A binder for the UPF0102 protein SYO3AOP1_0546, from Hydrogenothermaceae, faced a chemically mixed site. Aliphatic and aromatic side chains on the target's strands lay beside lysines, an arginine and loops rich in polar groups. Covering such a surface generally means burying nonpolar atoms while leaving the polar ones either solvated or paired. None of these binders was made or assayed, and all structures and outcomes were computed.

Target sequence: MDKTQKGKFFEDKAVRYLESIGYKVLHKNYRSKYGEIDIIAETDNVIVFVEVKGRFTENFGSGEESITKKKIDKIVKTALQFIEENNLQGKDFRFDVVALKGNQIFHLENAFSLE

Starting minibinder, 94 residues: SRLERAIRFLALFMNGGSKDIREKVAKLKEEDKKVLKEVADDFGPLQEVQGFQGFSPEAKEQFDEQFDKAFEAFLKVARKYLTDEEIEKYFANQ

A model of the two together, with the target as the first chain:
């Protein structure tokens, strides 16, 4: 499975998970000149911007890539563009992470502190 | 980090990778192996976010709660087969 197919696999899995817990998925792979957001969803009148982190194999004790502050800045700018383009300035929003390892999911609500 | 130490200890315990514990883990009951697999499953996604810069206080609490729940399940199994000294050796400083 190539990198594009692996990314789509985990994103599709995250979409199914979010829908299963009552989220309405609005967009996938939204892009701006600043960056991209994997999933945009809504629950309880809150717009939820979701970063998907997935890996197939278990590797106990290995290091891993993290979401950097630079990546967070790009996600925030992209989210603000989405809000402005869709006239959602009056809505609450948050940033979530859906982490997947094999078939296991950990959903981190309100993952970023914007300070 | 606590997660990295716990995963290393779990891997040694499940795979018999340490000579010191290999004989003891050979006696693992099937019910205990199932619990250890569930612990490994719970730790897996946590690895994907453990180096996350800018965790909100709420996100850190969610991470710690998931870790603590899984780690306590691991310890309940480990204590059936290892002494407290062996557990401390493999978790805290080795």

The starting design met the target mainly through its helix 3, its helix 4 and the loop between them. Each variant was built on the incumbent, the best design at that point, and compared with it.

For Q62I, the computed result was much weaker binding to the target. Binder Q62, in helix 4, had rested against target L108 and E109 and hydrogen bonded to the backbone of E109. With isoleucine, the binder could not be placed reliably, so there were no new contacts to inspect. A branched hydrocarbon cannot replace an amide as a hydrogen-bond partner, which was a plausible reason for the loss. Q62 was kept.

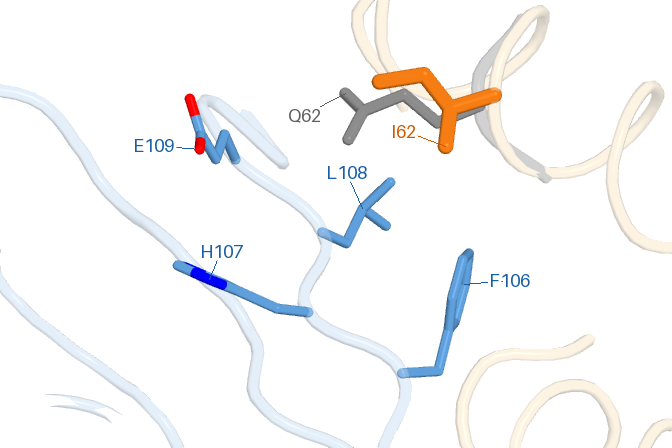
Binder substitution Q62I, with the old side chain in gray, the new one in orange, and target F106, H107, L108 and E109 in blue. These views use one predicted model apiece and draw its polar contacts as dashes; the text goes by what most predictions agree on, which may be fewer bonds.

Swapping in Q50E was predicted to leave an about equally good binder. The glutamine, in helix 3, had no persistent contact with the target, and the glutamate only grazed target S66. The added charge apparently had little to interact with, and the starting design remained the incumbent.

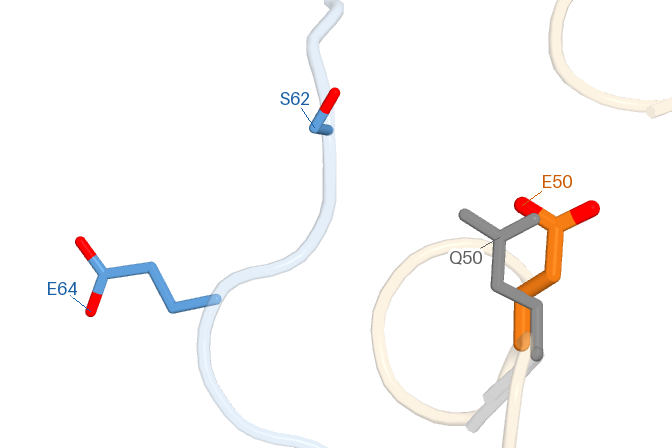
Binder Q50E with target S62 and E64.

When I7F/Q50T was introduced into the incumbent, modelled binding held steady. In binder helix 1, phenylalanine at position 7 lay against target F60 just as isoleucine had, while threonine at position 50 found no lasting partner. The larger aromatic side chain thus reached no additional target residue. Neither substitution was carried forward.

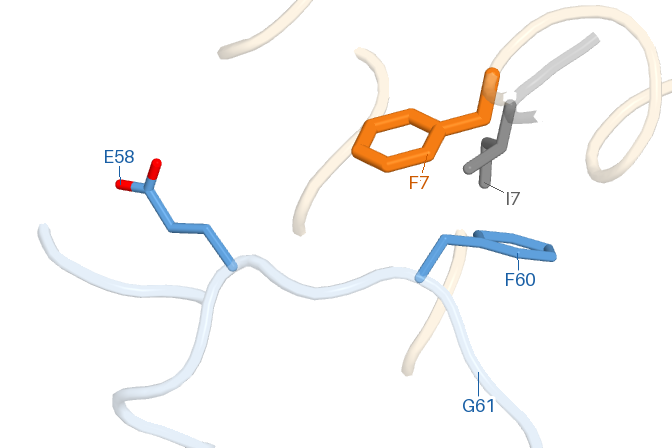
Binder I7F with target E58, F60 and G61.

Under F52L, predicted affinity went up. Binder F52, at the end of helix 3, had sat among target I67, I72, V97, L108, A111 and F112. Leucine kept only I67, A111 and F112, so the extent of contact did not explain the gain. A smaller, more flexible side chain may have fitted this hydrophobic patch with less strain than a rigid ring. The variant became the incumbent.

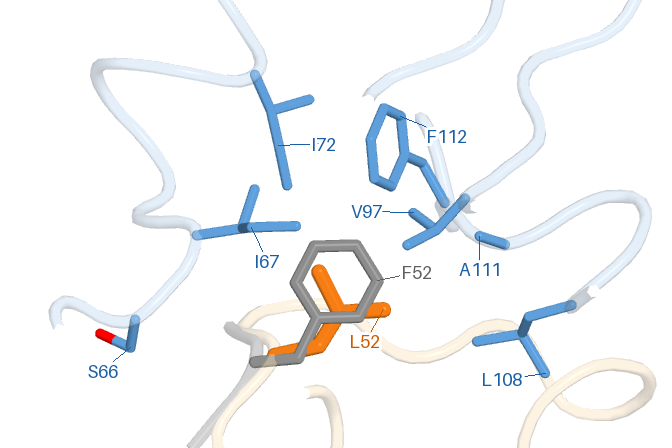
Binder F52L among target I67, I72, V97, L108, A111 and F112.

Relative to the incumbent, E48M was predicted to leave complex formation essentially unaffected. Binder E48, in helix 3, had formed salt bridges with target K53 and R55. Methionine instead lay along target K53, G54, R55, A99, L100 and K101. Elsewhere, binder Q47 lost its hydrogen bond to target K101. The broader packing may have roughly repaid the lost polar interactions, and the incumbent was unchanged.

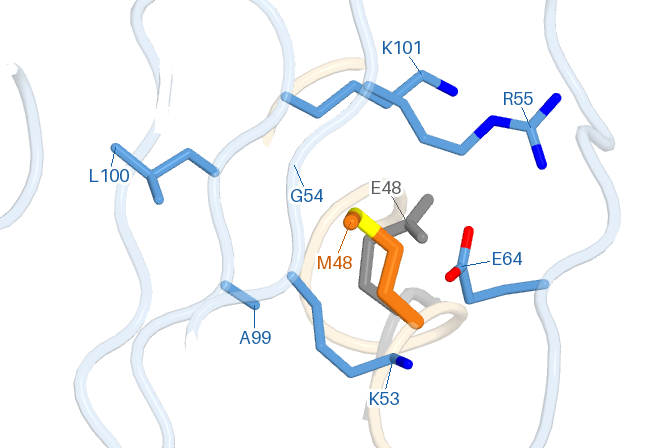
Binder E48M with target K53, G54, R55, A99, L100 and K101.

E48S gave much weaker computed binding. It removed the glutamate that paired with target K53 and R55, and no dependable model of the complex emerged. Since uncharged methionine had been tolerated, loss of charge alone was an unlikely explanation. More probably, serine was too short to offer either salt bridges or packing along those long basic side chains. The substitution was dropped.

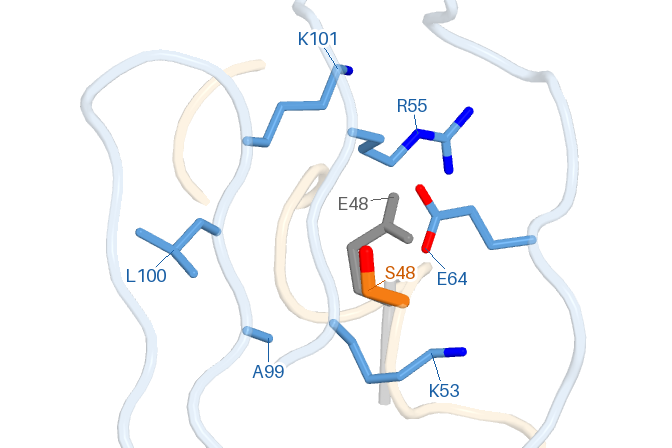
Binder E48S with target K53, R55, E64 and A99.

Swapping in P45A was expected to make a stronger binder. The helix 3 proline had touched target A99, K101, Q104, I105 and F106, whereas alanine touched only A99. Nearby, however, binder D41 gained contact with target K101 and binder D42 a hydrogen bond to target Q104, although binder Q47 lost its bond to K101. Alanine restores a backbone NH and suits a helix, so it may have let this stretch settle more favorably. P45A joined F52L in the incumbent.

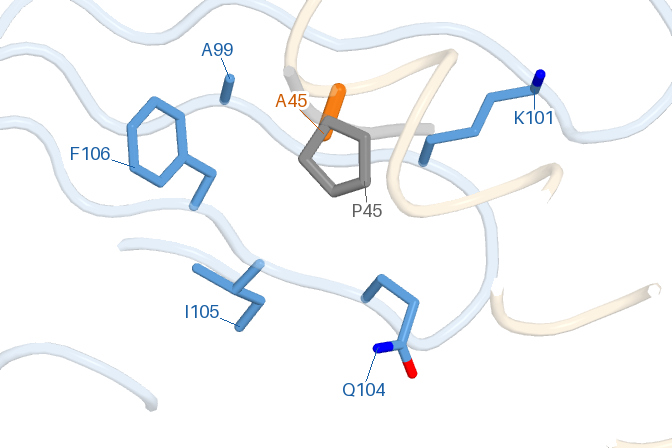
Binder P45A with target A99, K101, Q104, I105 and F106.

When E38D/A45L was introduced, predicted binding declined. In helix 3, aspartate at position 38 made closer contact with target Q104 than glutamate had. Leucine at position 45 spread beyond target A99 to L100, K101, Q104, I105 and F106, while binder V49 lost target L108 and binder A59 lost target A111. The bulkier residue might have propped the binder away from those partners, but its effect could not be separated from that of E38D. Both were discarded.

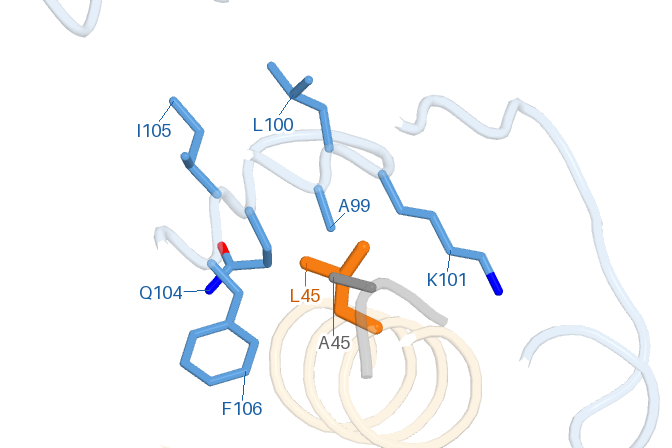
Binder A45L with target A99, L100, K101, Q104 and F106.

Under S56I, computed affinity went down. Binder S56, in the loop between helices 3 and 4, had hydrogen bonded to the backbone of target N110. Isoleucine still touched N110 but had no hydroxyl to offer. Nonpolar contact was probably a poor exchange beside this polar stretch of target loop, and the serine stayed.

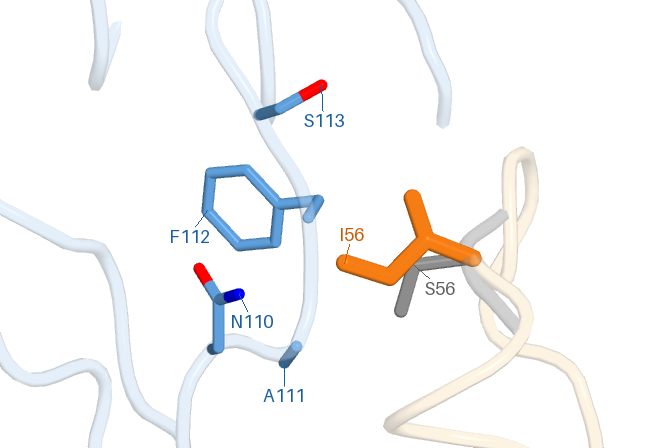
Binder S56I with target N110, A111, F112 and S113.

Relative to the incumbent, Q62Y was predicted to strongly disfavor complex formation. As with isoleucine at this position, no trustworthy bound arrangement was found. Tyrosine can form hydrogen bonds, but its hydroxyl sits at the far end of a rigid ring. It presumably could not reach the backbone of target E109 while fitting against L108 as glutamine did. The incumbent stood.

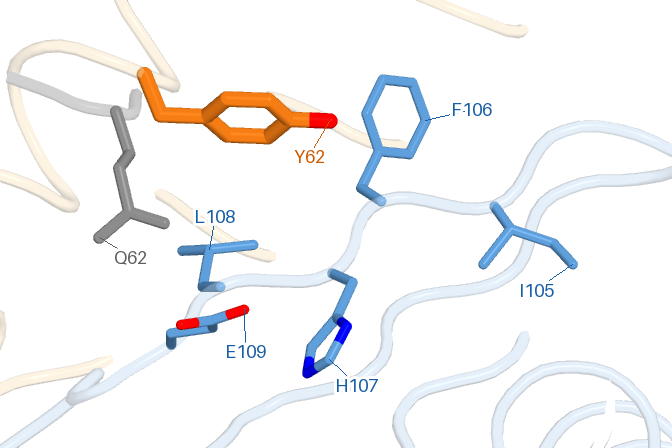
Binder Q62Y with target F106, H107, L108 and E109.

For E48M/G54P, the computed result was tighter binding. Methionine gave up the salt bridge to target R55 but also removed a negative charge close to target E64. It lay against target K53, R55, E64, A99 and K101, and its backbone hydrogen bonded to target S66 and I67. Binder loop position 54 had no lasting target contact as either glycine or proline, though proline could have stiffened the loop. E48M alone had been neutral on an earlier incumbent that lacked P45A, so neither substitution could be given the credit. Both were carried forward.

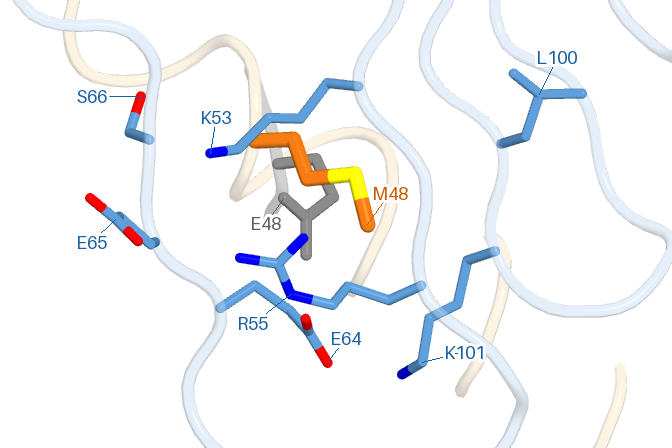
Binder E48M with target K53, R55, E64, S66 and K101.

Swapping in Q50I was predicted to yield a stronger binder. The glutamine had only brushed target S66, whereas the isoleucine hydrogen bonded to it through the binder's backbone. Binder D41 meanwhile lost a salt bridge to target K101. The isoleucine side chain had no evident partner, so any benefit was probably indirect, perhaps through the position of the main chain. Glutamate and threonine, the latter alongside I7F, had brought no such gain in the starting design. Q50I entered the incumbent.

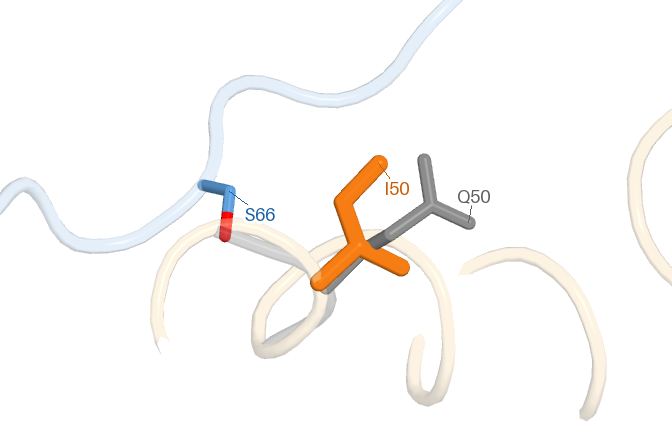
Binder Q50I with target S66.

When D41E/Q66L was introduced, modelled binding declined sharply. In helix 3, glutamate at position 41 kept the aspartate's hydrogen bond to target T57 and reached on to target G102 and the backbone of N103. In helix 4, leucine at position 66 lay against target F106, as glutamine had. Elsewhere, binder D42 lost its packing against target Q104, and binder A45 its contact with target A99. These shifts did not reveal which substitution was responsible, and neither was kept.

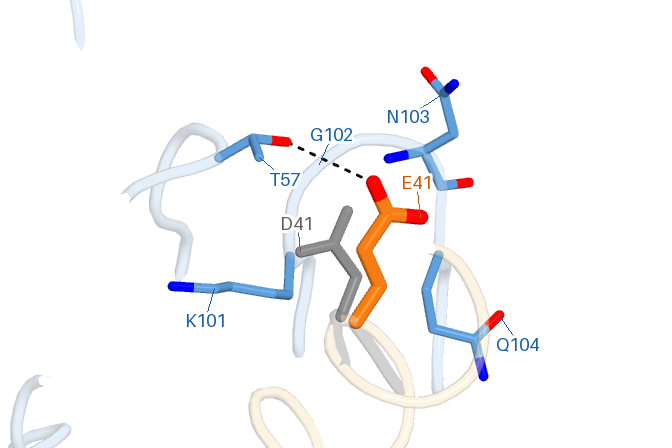
Binder D41E with target T57, K101, G102, N103 and Q104.

Under F55M/Q62M, predicted affinity fell steeply. Binder loop position 55 made only glancing contact before and after. Methionine at position 62 preserved the packing against target L108 and E109 but lacked the hydrogen bond to the E109 backbone, and binder M48 lost its backbone bonds to target S66 and I67. The result fitted a need for the Q62 amide, although F55M could also have contributed. The pair was rejected.

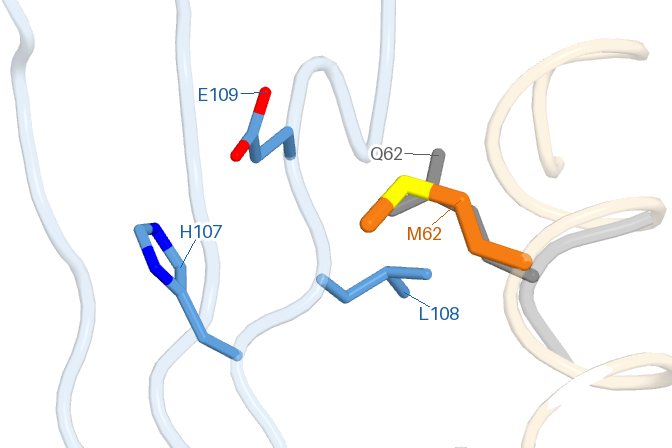
Binder Q62M with target H107, L108 and E109.

Relative to the incumbent, M48S/L52F was computed to heavily disfavor complex formation. Serine at position 48 only skimmed target K53, R55 and A99, and the backbone bonds to target S66 and I67 disappeared. The restored phenylalanine at position 52 kept target I72 and F112 and added E51, K53 and V97. Each residue had fared poorly in an earlier single comparison, so both may have played a part. M48 and L52 remained.

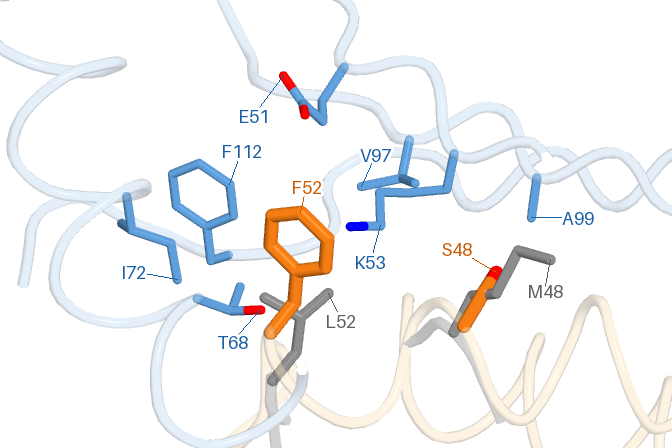
Binder M48S/L52F with target E51, K53, I72, V97, A99 and F112.

M48Y gave far weaker predicted binding. Tyrosine hydrogen bonded to target E51 and lay against target K53, S66, I67 and V97, abandoning the methionine's contacts with R55, E64, A99 and K101. Binder D41 and D42 also lost hold of target Q104. Taken with the results for glutamate and serine, this suggested that position 48 needed flexibility as well as reach. The incumbent kept its methionine.

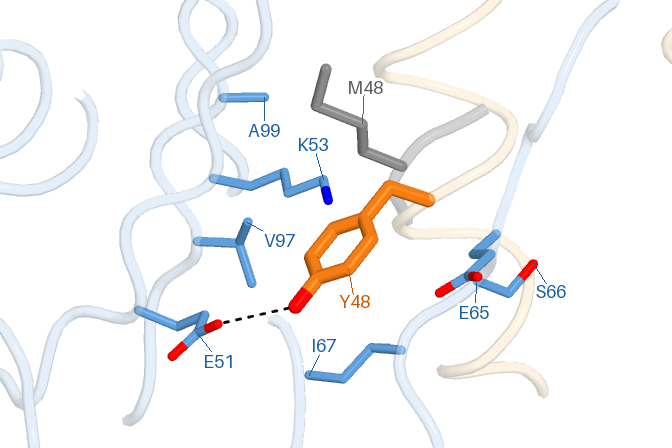
Binder M48Y with target E51, K53, S66, I67 and V97.

Swapping in Q66W was expected to leave a weaker binder. Tryptophan maintained the glutamine's contact with target F106 and added I105, so the contacts offered no clear explanation. The position may have suited a slimmer, polar side chain despite its aromatic neighbor. Q66 was retained.

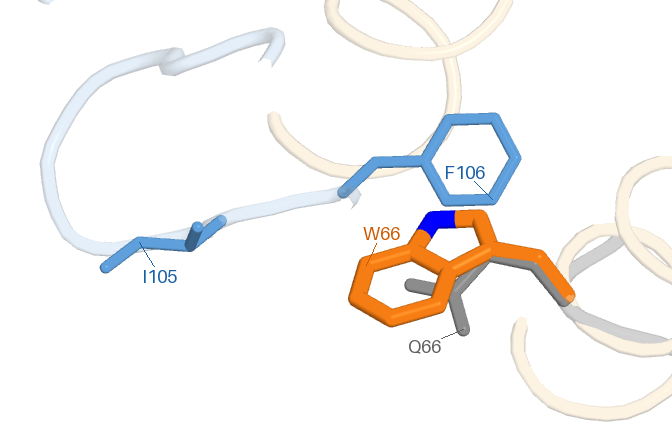
Binder Q66W with target I105 and F106.

When A59V was introduced, computed binding held steady. The helix 4 alanine had made only marginal contact with target L108 and N110, while valine settled against target L108 and A111. Binder V49 also gained a backbone hydrogen bond to target S66. There seemed to be room for valine, but its lower helix propensity may have offset the added contact, and it was not adopted.

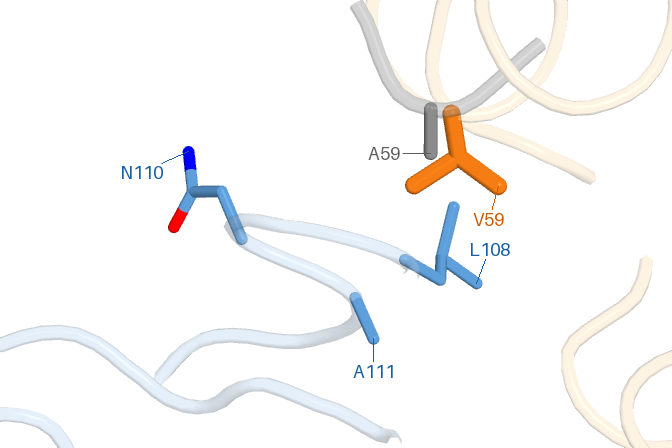
Binder A59V with target L108, N110 and A111.

Under D41E alone, predicted affinity stayed about the same. Glutamate preserved the hydrogen bond to target T57 and the contacts with target K101 and Q104, adding G102 and a bond to the N103 backbone. Either acid appeared to serve, and D41 stayed. Because D41E/Q66L had been built on this same incumbent, its large predicted loss pointed to Q66L, acting alone or together with D41E.

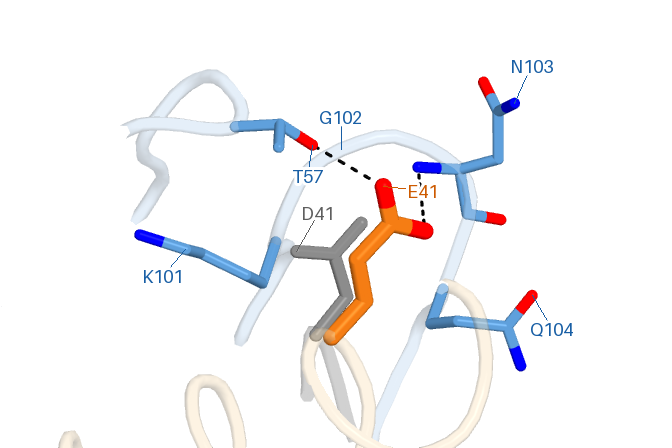
Binder D41E alongside target T57, K101, G102, N103 and Q104.

The best design overall carried P45A/E48M/Q50I/F52L/G54P. It was predicted to bind far better than the starting design, and its interface was modelled with confidence.

Final sequence: SRLERAIRFLALFMNGGSKDIREKVAKLKEEDKKVLKEVADDFGALQMVIGLQPFSPEAKEQFDEQFDKAFEAFLKVARKYLTDEEIEKYFANQ

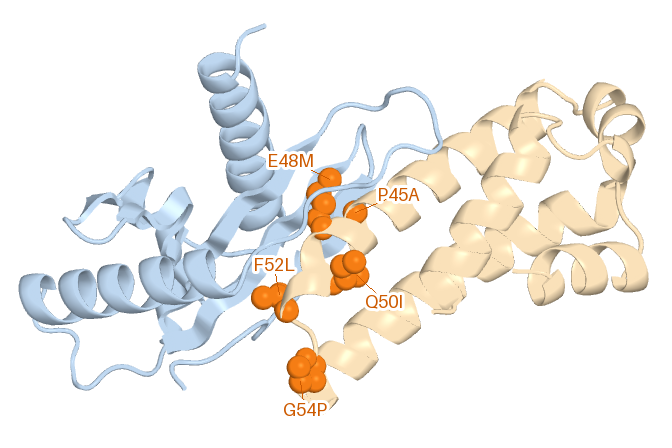
The whole final complex, with the target in pale blue, the binder in pale orange and the side chains that differ from the start as orange spheres.

The predictions favored a binder whose helix 3 fitted closely against the target's strands and the loop containing target S66. At binder position 45 that meant a small, helix-forming alanine facing target A99. Position 48 called for a long, flexible side chain beside target K53 and R55, with methionine in the best design and glutamate comparable earlier. At position 52, leucine was preferred to phenylalanine against target I72 and F112. Isoleucine was favored at position 50, whose backbone joined those of binder M48 and G51 in bonding to target S66. Proline at position 54 was only ever assessed together with E48M.

Polar residues flanked this core. The predictions favored glutamine at binder position 62 for the backbone of target E109, glutamine at 66 beside target F106, serine over isoleucine at 56, and either acid at 41 near target T57. Other contacts in the final model were never varied: binder L46 and V49 covered target F106, binder L10, A11 and A40 met target F60, and binder D42 and E58 hydrogen bonded to target Q104 and N110, respectively.

The changes to avoid, by prediction, were a very short or aromatic residue at binder position 48, hydrophobic replacements for binder S56, Q62 or Q66, and proline or possibly added bulk at position 45. Touching more of the target was not in itself favored, since at positions 45 and 52 the side chain with fewer partners gave the better predicted binder.